# A nanobody at the helix and strand of an HMA domain

A lysine stands on a helix of the HMA domain-containing protein from Bacteroidales bacterium, next to a beta strand with an exposed edge. Our starting nanobody is modelled across both features, mostly through its CDR3 loop. Every structure and binding effect here is a computer prediction, and none is measured.

Target sequence: MNTDRFIVANMKCNGCANIIKTELSRVDGISEIYIDLTKSEVIVNYASEKLTTNDIAKTLGNIGYPVVS

Starting nanobody: QVQLVESGGGLVQAGGSLRLSCAASGRTSSINAMAWFRQAPGKEREFVAAVSRGGSTYYADSVKGRFTISRDNAKNTVFLQMNSLKPEDTAVYYCAANAFPTISRQVGIYDYWGQGTQVTVSS

Here is the predicted structure of the unmutated complex.
Amino acid sequence: MNTDRFIVANMKCNGCANIIKTELSRVDGISEIYIDLTKSEVIVNYASEKLTTNDIAKTLGNIGYPVVS
Amino acid sequence: QVQLVESGGGLVQAGGSLRLSCAASGRTSSINAMAWFRQAPGKEREFVAAVSRGGSTYYADSVKGRFTISRDNAKNTVFLQMNSLKPEDTAVYYCAANAFPTISRQVGIYDYWGQGTQVTVSS
């Protein structure tokens, strides 16, 4: 079980955060998501045997919230 | 649907303690993360604490070390133990819940809300 912290672009409102909430929840291997709009922060707990950091970053980018750090 | 009902609010002197409870009913199998928010007069609703279904806890800096969130998954109930209460803790406390394993400090992420319970801390 791994935890990764991402700072993302474009996450400006509750609507944006809800998209990330719903889209990341569909990814097999993700067990918990923490979102803070004020920090543009997404923290993801996931199964390291199913997902890598890059897999999650690519998903965030694909749904419109590319990782900036 | 899901209904959330808070209880345990009241009047307490500064330095005192209260324990809030929030019981969920209805389609409780769709409850994942649970949280407490509060709203003081003239202020926006602010995050207090959250707990995931797996037991991970999150706290606002202003309450860390004084408040403890816990949950009983079998009874679909979340608790907030509030110790060392200060007059600035005076607010209506709201229980919130999410159908997804998502925790946030922002109100807009949570799907279900209670009606609130008043906590008043006198000096």

Numbering runs sequentially along each chain, with no antibody scheme, and that lysine is the target's Lys21. Each trial makes one or more swaps in the parent sequence, meaning the best nanobody so far, and is judged against it.

## CDR3 across the site

Is the nanobody predicted to attach better after Asn98Asp + Pro101Ala?

Result: No, it attaches less well in the model. In the parent, Asn98 hydrogen-bonds to target Lys21, and Pro101 pairs backbone to backbone with target Ile33. The variant has no reliable placement. Losing proline's rigidity may loosen the loop, but either swap could be responsible.

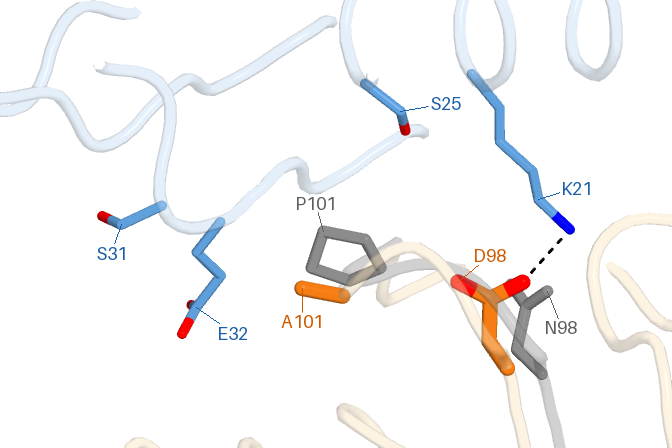
Asn98Asp + Pro101Ala near target Lys21, Ser25, Ser31 and Glu32, with old side chains gray, new ones orange and target residues blue. These views use one predicted model apiece and draw its polar contacts as dashes; the discussion ignores those that don't recur across predictions.

Does Arg105Ile leave predicted binding better or worse?

Result: Worse. Arg105 rests against target Tyr34 and hydrogen-bonds to it. Isoleucine's side chain cannot make that bond, which may be why the modelled complex becomes uncertain.

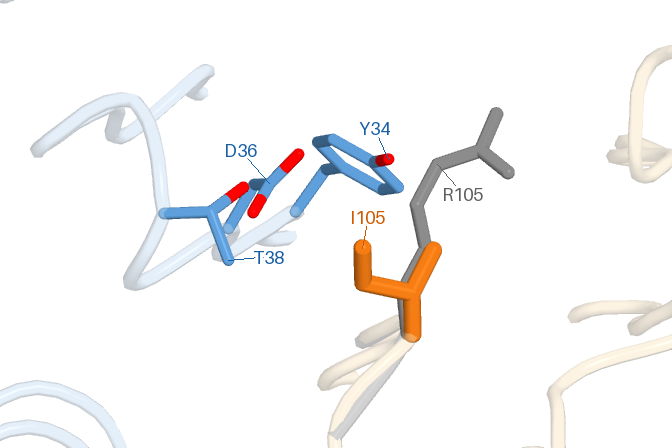
Arg105Ile beside target Tyr34, Asp36 and Thr38.

How would Gly108Ala change the interaction?

Result: It is predicted to strengthen it. The backbone hydrogen bond to target Asn18 stays, and the new methyl group meets target Asn14. That small addition, perhaps with a stiffer backbone, plausibly explains the gain. Ala108 joins the parent sequence.

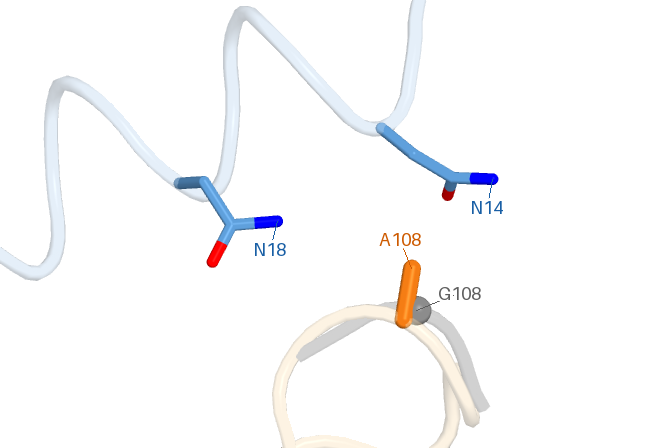
Gly108Ala beside target Asn14 and Asn18.

## Polar contacts at target Lys21 and Leu37

Should the nanobody hold on better with Asp111Asn?

Result: No, its predicted hold is far weaker. Asp111 forms a salt bridge with target Lys21. Asparagine has nearly the same shape without the charge, and the model cannot settle on a binding position, suggesting that the charge matters.

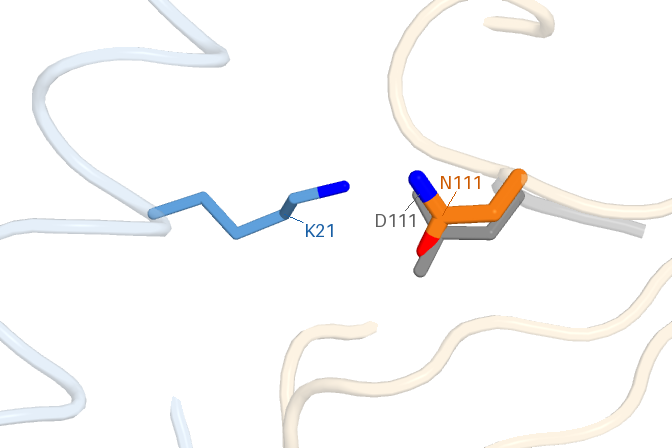
Asp111Asn opposite target Lys21.

Is computed binding better or worse with Asp111Ser?

Result: Much worse. Serine is shorter and also neutral, so it cannot form the salt bridge, and again no dependable complex emerges. Both swaps point to a need for negative charge opposite target Lys21.

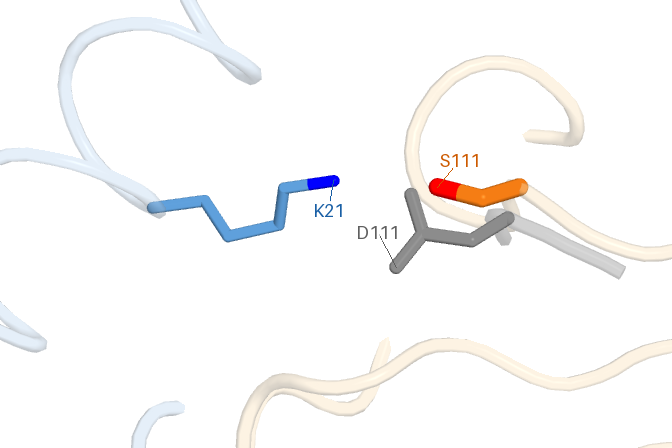
Asp111Ser opposite target Lys21.

What would Gln106Tyr do to the interaction?

Result: It would weaken it greatly, by prediction. Gln106 lies against target Leu37 and hydrogen-bonds to its backbone. A rigid aromatic ring probably cannot mimic that flexible amide, though the variant's placement is too uncertain to tell.

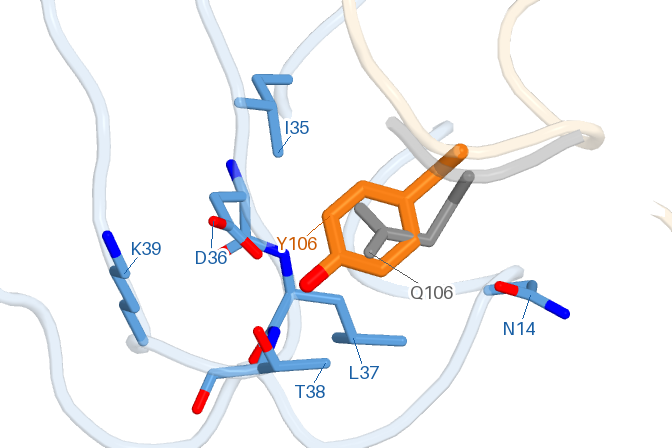
Gln106Tyr, laid onto the parent's pose, near target Asp36, Leu37 and Thr38.

## Where helix meets strand

Does Thr102Val improve predicted attachment?

Result: Yes, by a wide margin. Both side chains nestle against target Lys21, Ile33 and Ile35. Valine replaces threonine's hydroxyl with a methyl, which probably suits the oily surroundings of the isoleucines and the lysine's carbon chain. The gain comes even though the binder's Asn98 loses its hydrogen bond to Lys21. Val102 is carried forward.

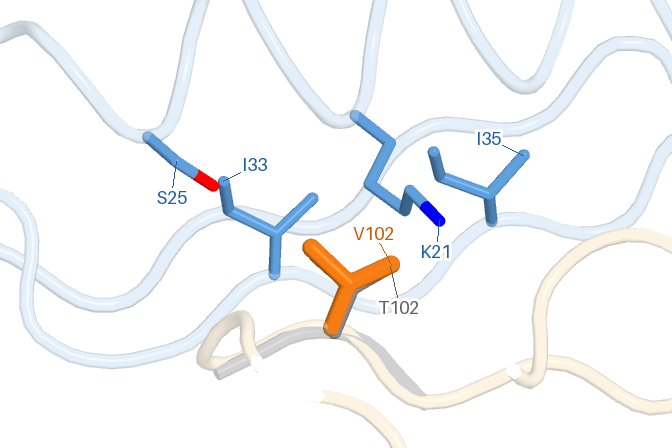
Thr102Val among target Lys21, Ser25, Ile33 and Ile35.

Is binding expected to be better or worse after Phe100Arg + Val102Ile?

Result: Far worse, with no trustworthy modelled complex. The parent's Phe100 covers target Lys21, Thr22 and Ser25, while Val102 sits between helix and strand. Arginine may repel the lysine, or isoleucine may overfill the space, but this trial cannot separate the two.

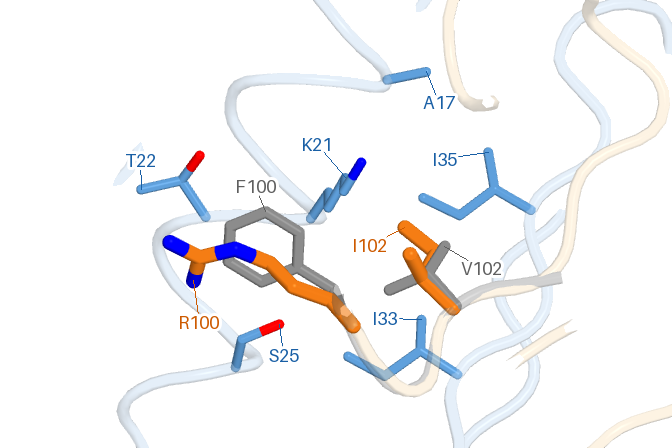
Phe100Arg + Val102Ile near target Lys21, Thr22, Ser25, Ile33 and Ile35.

How would Phe100Leu affect the interaction?

Result: It likely wouldn't change it, according to the model. Leucine covers the same target residues, Lys21, Thr22 and Ser25, so an aromatic ring seems optional. The binder's Asn98 regains its bond to Lys21 and its Pro101 touches target Ser31, with no net benefit. The parent keeps Phe100.

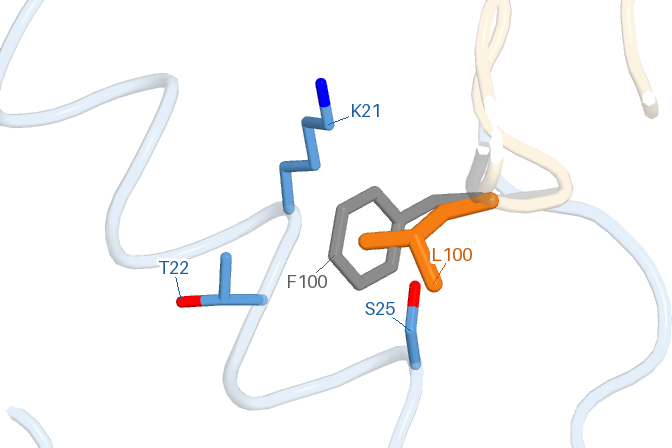
Phe100Leu over target Lys21, Thr22 and Ser25.

Does the nanobody attach better in the model with Ile103Gly?

Result: No, far less well. Ile103 hydrogen-bonds backbone to backbone with target Ile33 and Ile35, while its side chain leans on target Tyr34. Glycine has no side chain to pack and is a poor strand former, which may explain why the variant cannot be placed with confidence.

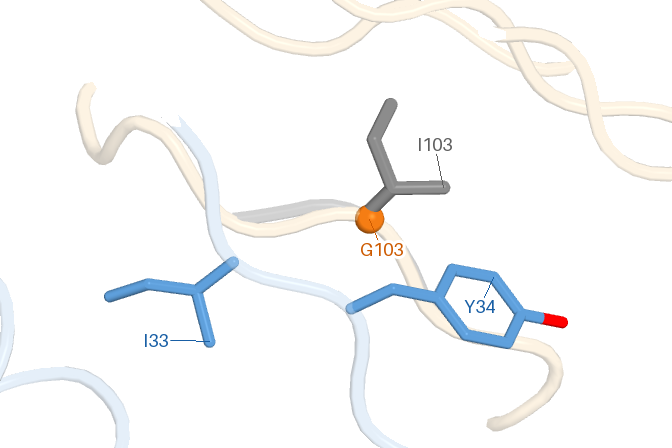
Ile103Gly beside target Ile33 and Tyr34.

Does Phe100Ala + Ser104Met make for better or worse predicted binding?

Result: Much worse. Ala100 touches only target Lys21, giving up Thr22 and Ser25. Met104 trades serine's hydrogen bond to the target Ile35 backbone for packing against target Ala17, Ile35 and Leu37. The binder's Gln106 and Ala108 also lose their bonds to target Leu37 and Asn18. The new packing apparently cannot offset these losses, though neither swap can be blamed alone.

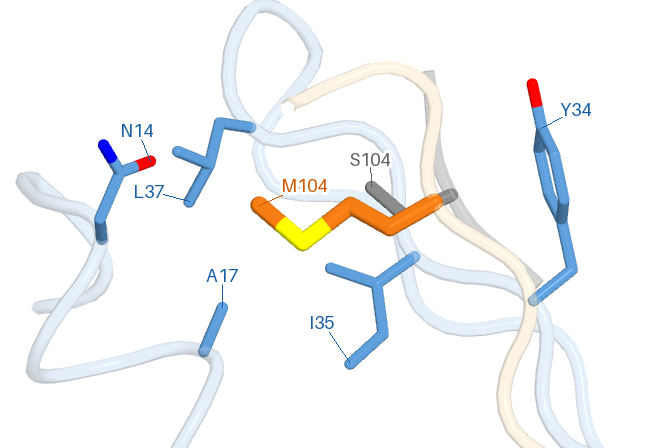
Ser104Met among target Asn14, Ala17, Ile35 and Leu37.

## Along the helix face and strand edge

How would Ile109Tyr alter the interaction?

Result: It is expected to weaken it sharply. Ile109 sits against target Ala17, Asn18 and Lys21. Tyrosine keeps the backbone bond to Lys21 but leaves Asn18 and reaches target Ile35 and Leu37. Meanwhile the binder's Phe100 slips off target Ser25, and its Ala108 loses the bond to Asn18. The bulky ring seems to push the loop out of position.

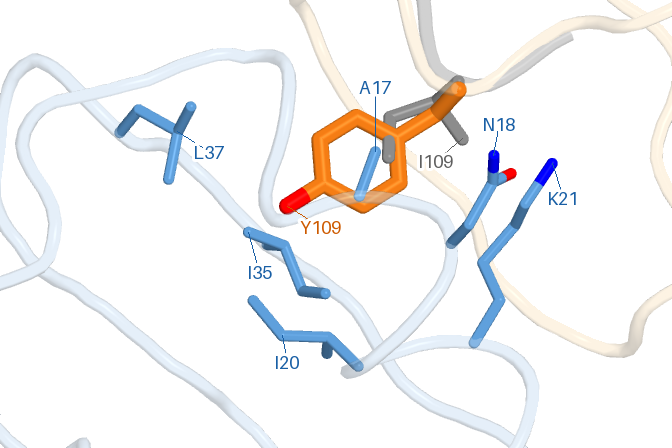
Ile109Tyr among target Ala17, Asn18, Lys21, Ile35 and Leu37.

Is attachment predicted to improve with Pro101Trp?

Result: No, it falls steeply. Pro101 pairs with the backbone of target Ile33, whereas the tryptophan variant finds no convincing position. As with the earlier alanine, losing proline's constraint may disturb that pairing, and here bulk could add to the cost.

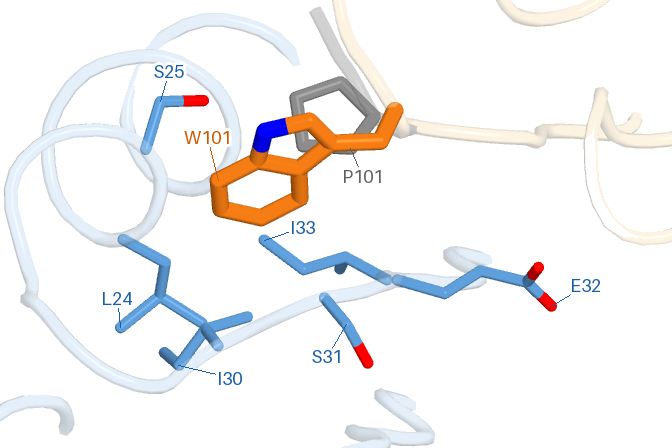
Pro101Trp near target Ser25, Ser31, Glu32 and Ile33.

Does Ile103Val + Ile109Leu leave modelled binding better or worse?

Result: Better. Val103 preserves the pairing with target Ile33 and Ile35 and the contact with target Tyr34. Leu109 keeps isoleucine's contacts with target Ala17, Asn18 and Lys21, and the binder's Asn98 bonds to Lys21 again. Such similar contacts don't clearly explain the gain, and neither swap can take sole credit. Both enter the parent sequence.

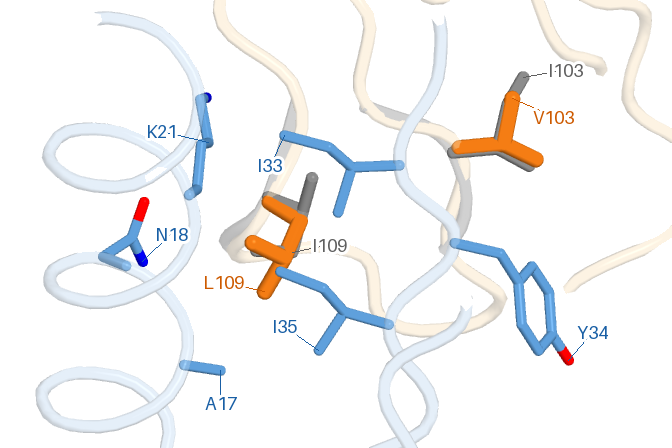
Ile103Val + Ile109Leu near target Ala17, Asn18, Lys21, Ile33, Tyr34 and Ile35.

What would Ala108Ile do to the interaction?

Result: The prediction is that it would weaken it. Like alanine, isoleucine touches target Asn14 and keeps the backbone bond to target Asn18, and the binder's Leu109 even gains contact with target Ile35. The contacts show no cause, though a large branched side chain may sit poorly in this polar spot.

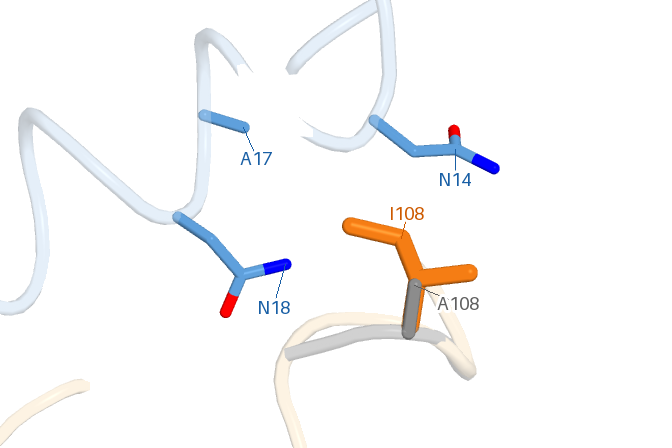
Ala108Ile beside target Asn14, Ala17 and Asn18.

## CDR2 and the strand's side chains

Should the nanobody attach better with Ser56Tyr?

Result: No, predicted attachment is far poorer. Ser56, in CDR2, only grazes target Glu32. Tyrosine presses against it, and the binder's Asn98 loses its bond to target Lys21. That bond also disappears with the favorable Thr102Val, so crowding of the charged glutamate may be the likelier cause.

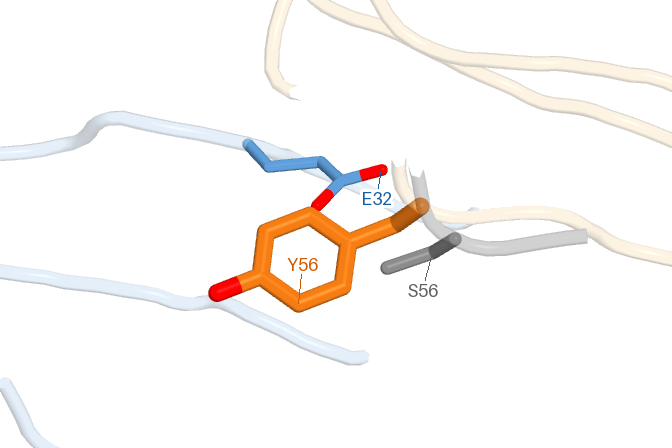
Ser56Tyr beside target Glu32.

Is computed binding better or worse after Ser56Asn + Arg105Asn?

Result: Far worse. Asn56 touches and hydrogen-bonds to target Glu32, while Asn105 gives up arginine's bond to target Tyr34 and engages target Asp36. The binder's Gln106 loses its bond to the target Leu37 backbone. Other swaps at each position also lower predicted binding, so either or both may be at fault.

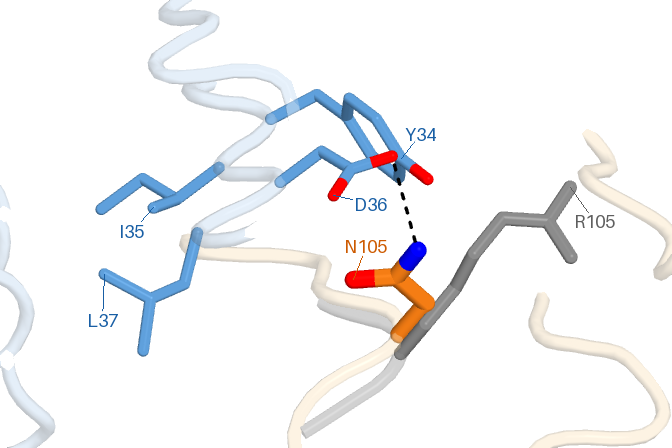
Arg105Asn near target Tyr34, Ile35, Asp36 and Leu37.

## What this target wants

The best design carries Thr102Val + Ile103Val + Gly108Ala + Ile109Leu. It has a confidently modelled interface and is predicted to bind far better than the starting nanobody.

Final sequence: QVQLVESGGGLVQAGGSLRLSCAASGRTSSINAMAWFRQAPGKEREFVAAVSRGGSTYYADSVKGRFTISRDNAKNTVFLQMNSLKPEDTAVYYCAANAFPVVSRQVALYDYWGQGTQVTVSS

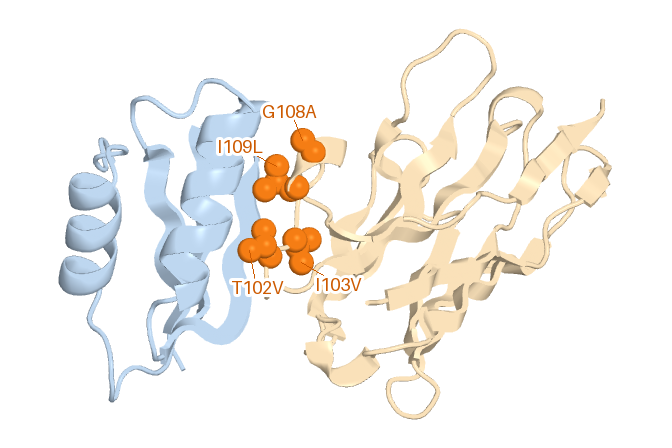
The whole final complex, with the target pale blue, the nanobody pale orange and the changed side chains as orange spheres.

The predictions favor a CDR3 that pairs with the target's strand while surrounding target Lys21. Around that lysine, the binder does best with negative charge at 111, a sizeable hydrophobic side chain such as phenylalanine or leucine at 100, and valine at 102, the swap with the largest predicted gain.

Along the strand, the predictions favor keeping the binder's Pro101 and a branched hydrophobic residue at 103. Its Ser104, Arg105 and Gln106 supply hydrogen bonds to target Ile35, Tyr34 and Leu37, respectively. On the helix, they favor a small alanine at 108 and an aliphatic side chain at 109, with leucine there and valine at 103 the best pairing tried. In CDR2, the untested Ser52 and Tyr58 bond to target Glu32, and position 56 is best left small.

The predictions argue against neutralizing 111, putting glycine at 103, or adding bulk at 56, 101, 106, 108 or 109. In these models, small refinements of shape and polarity serve the binder better than large side chains that reach more of the target.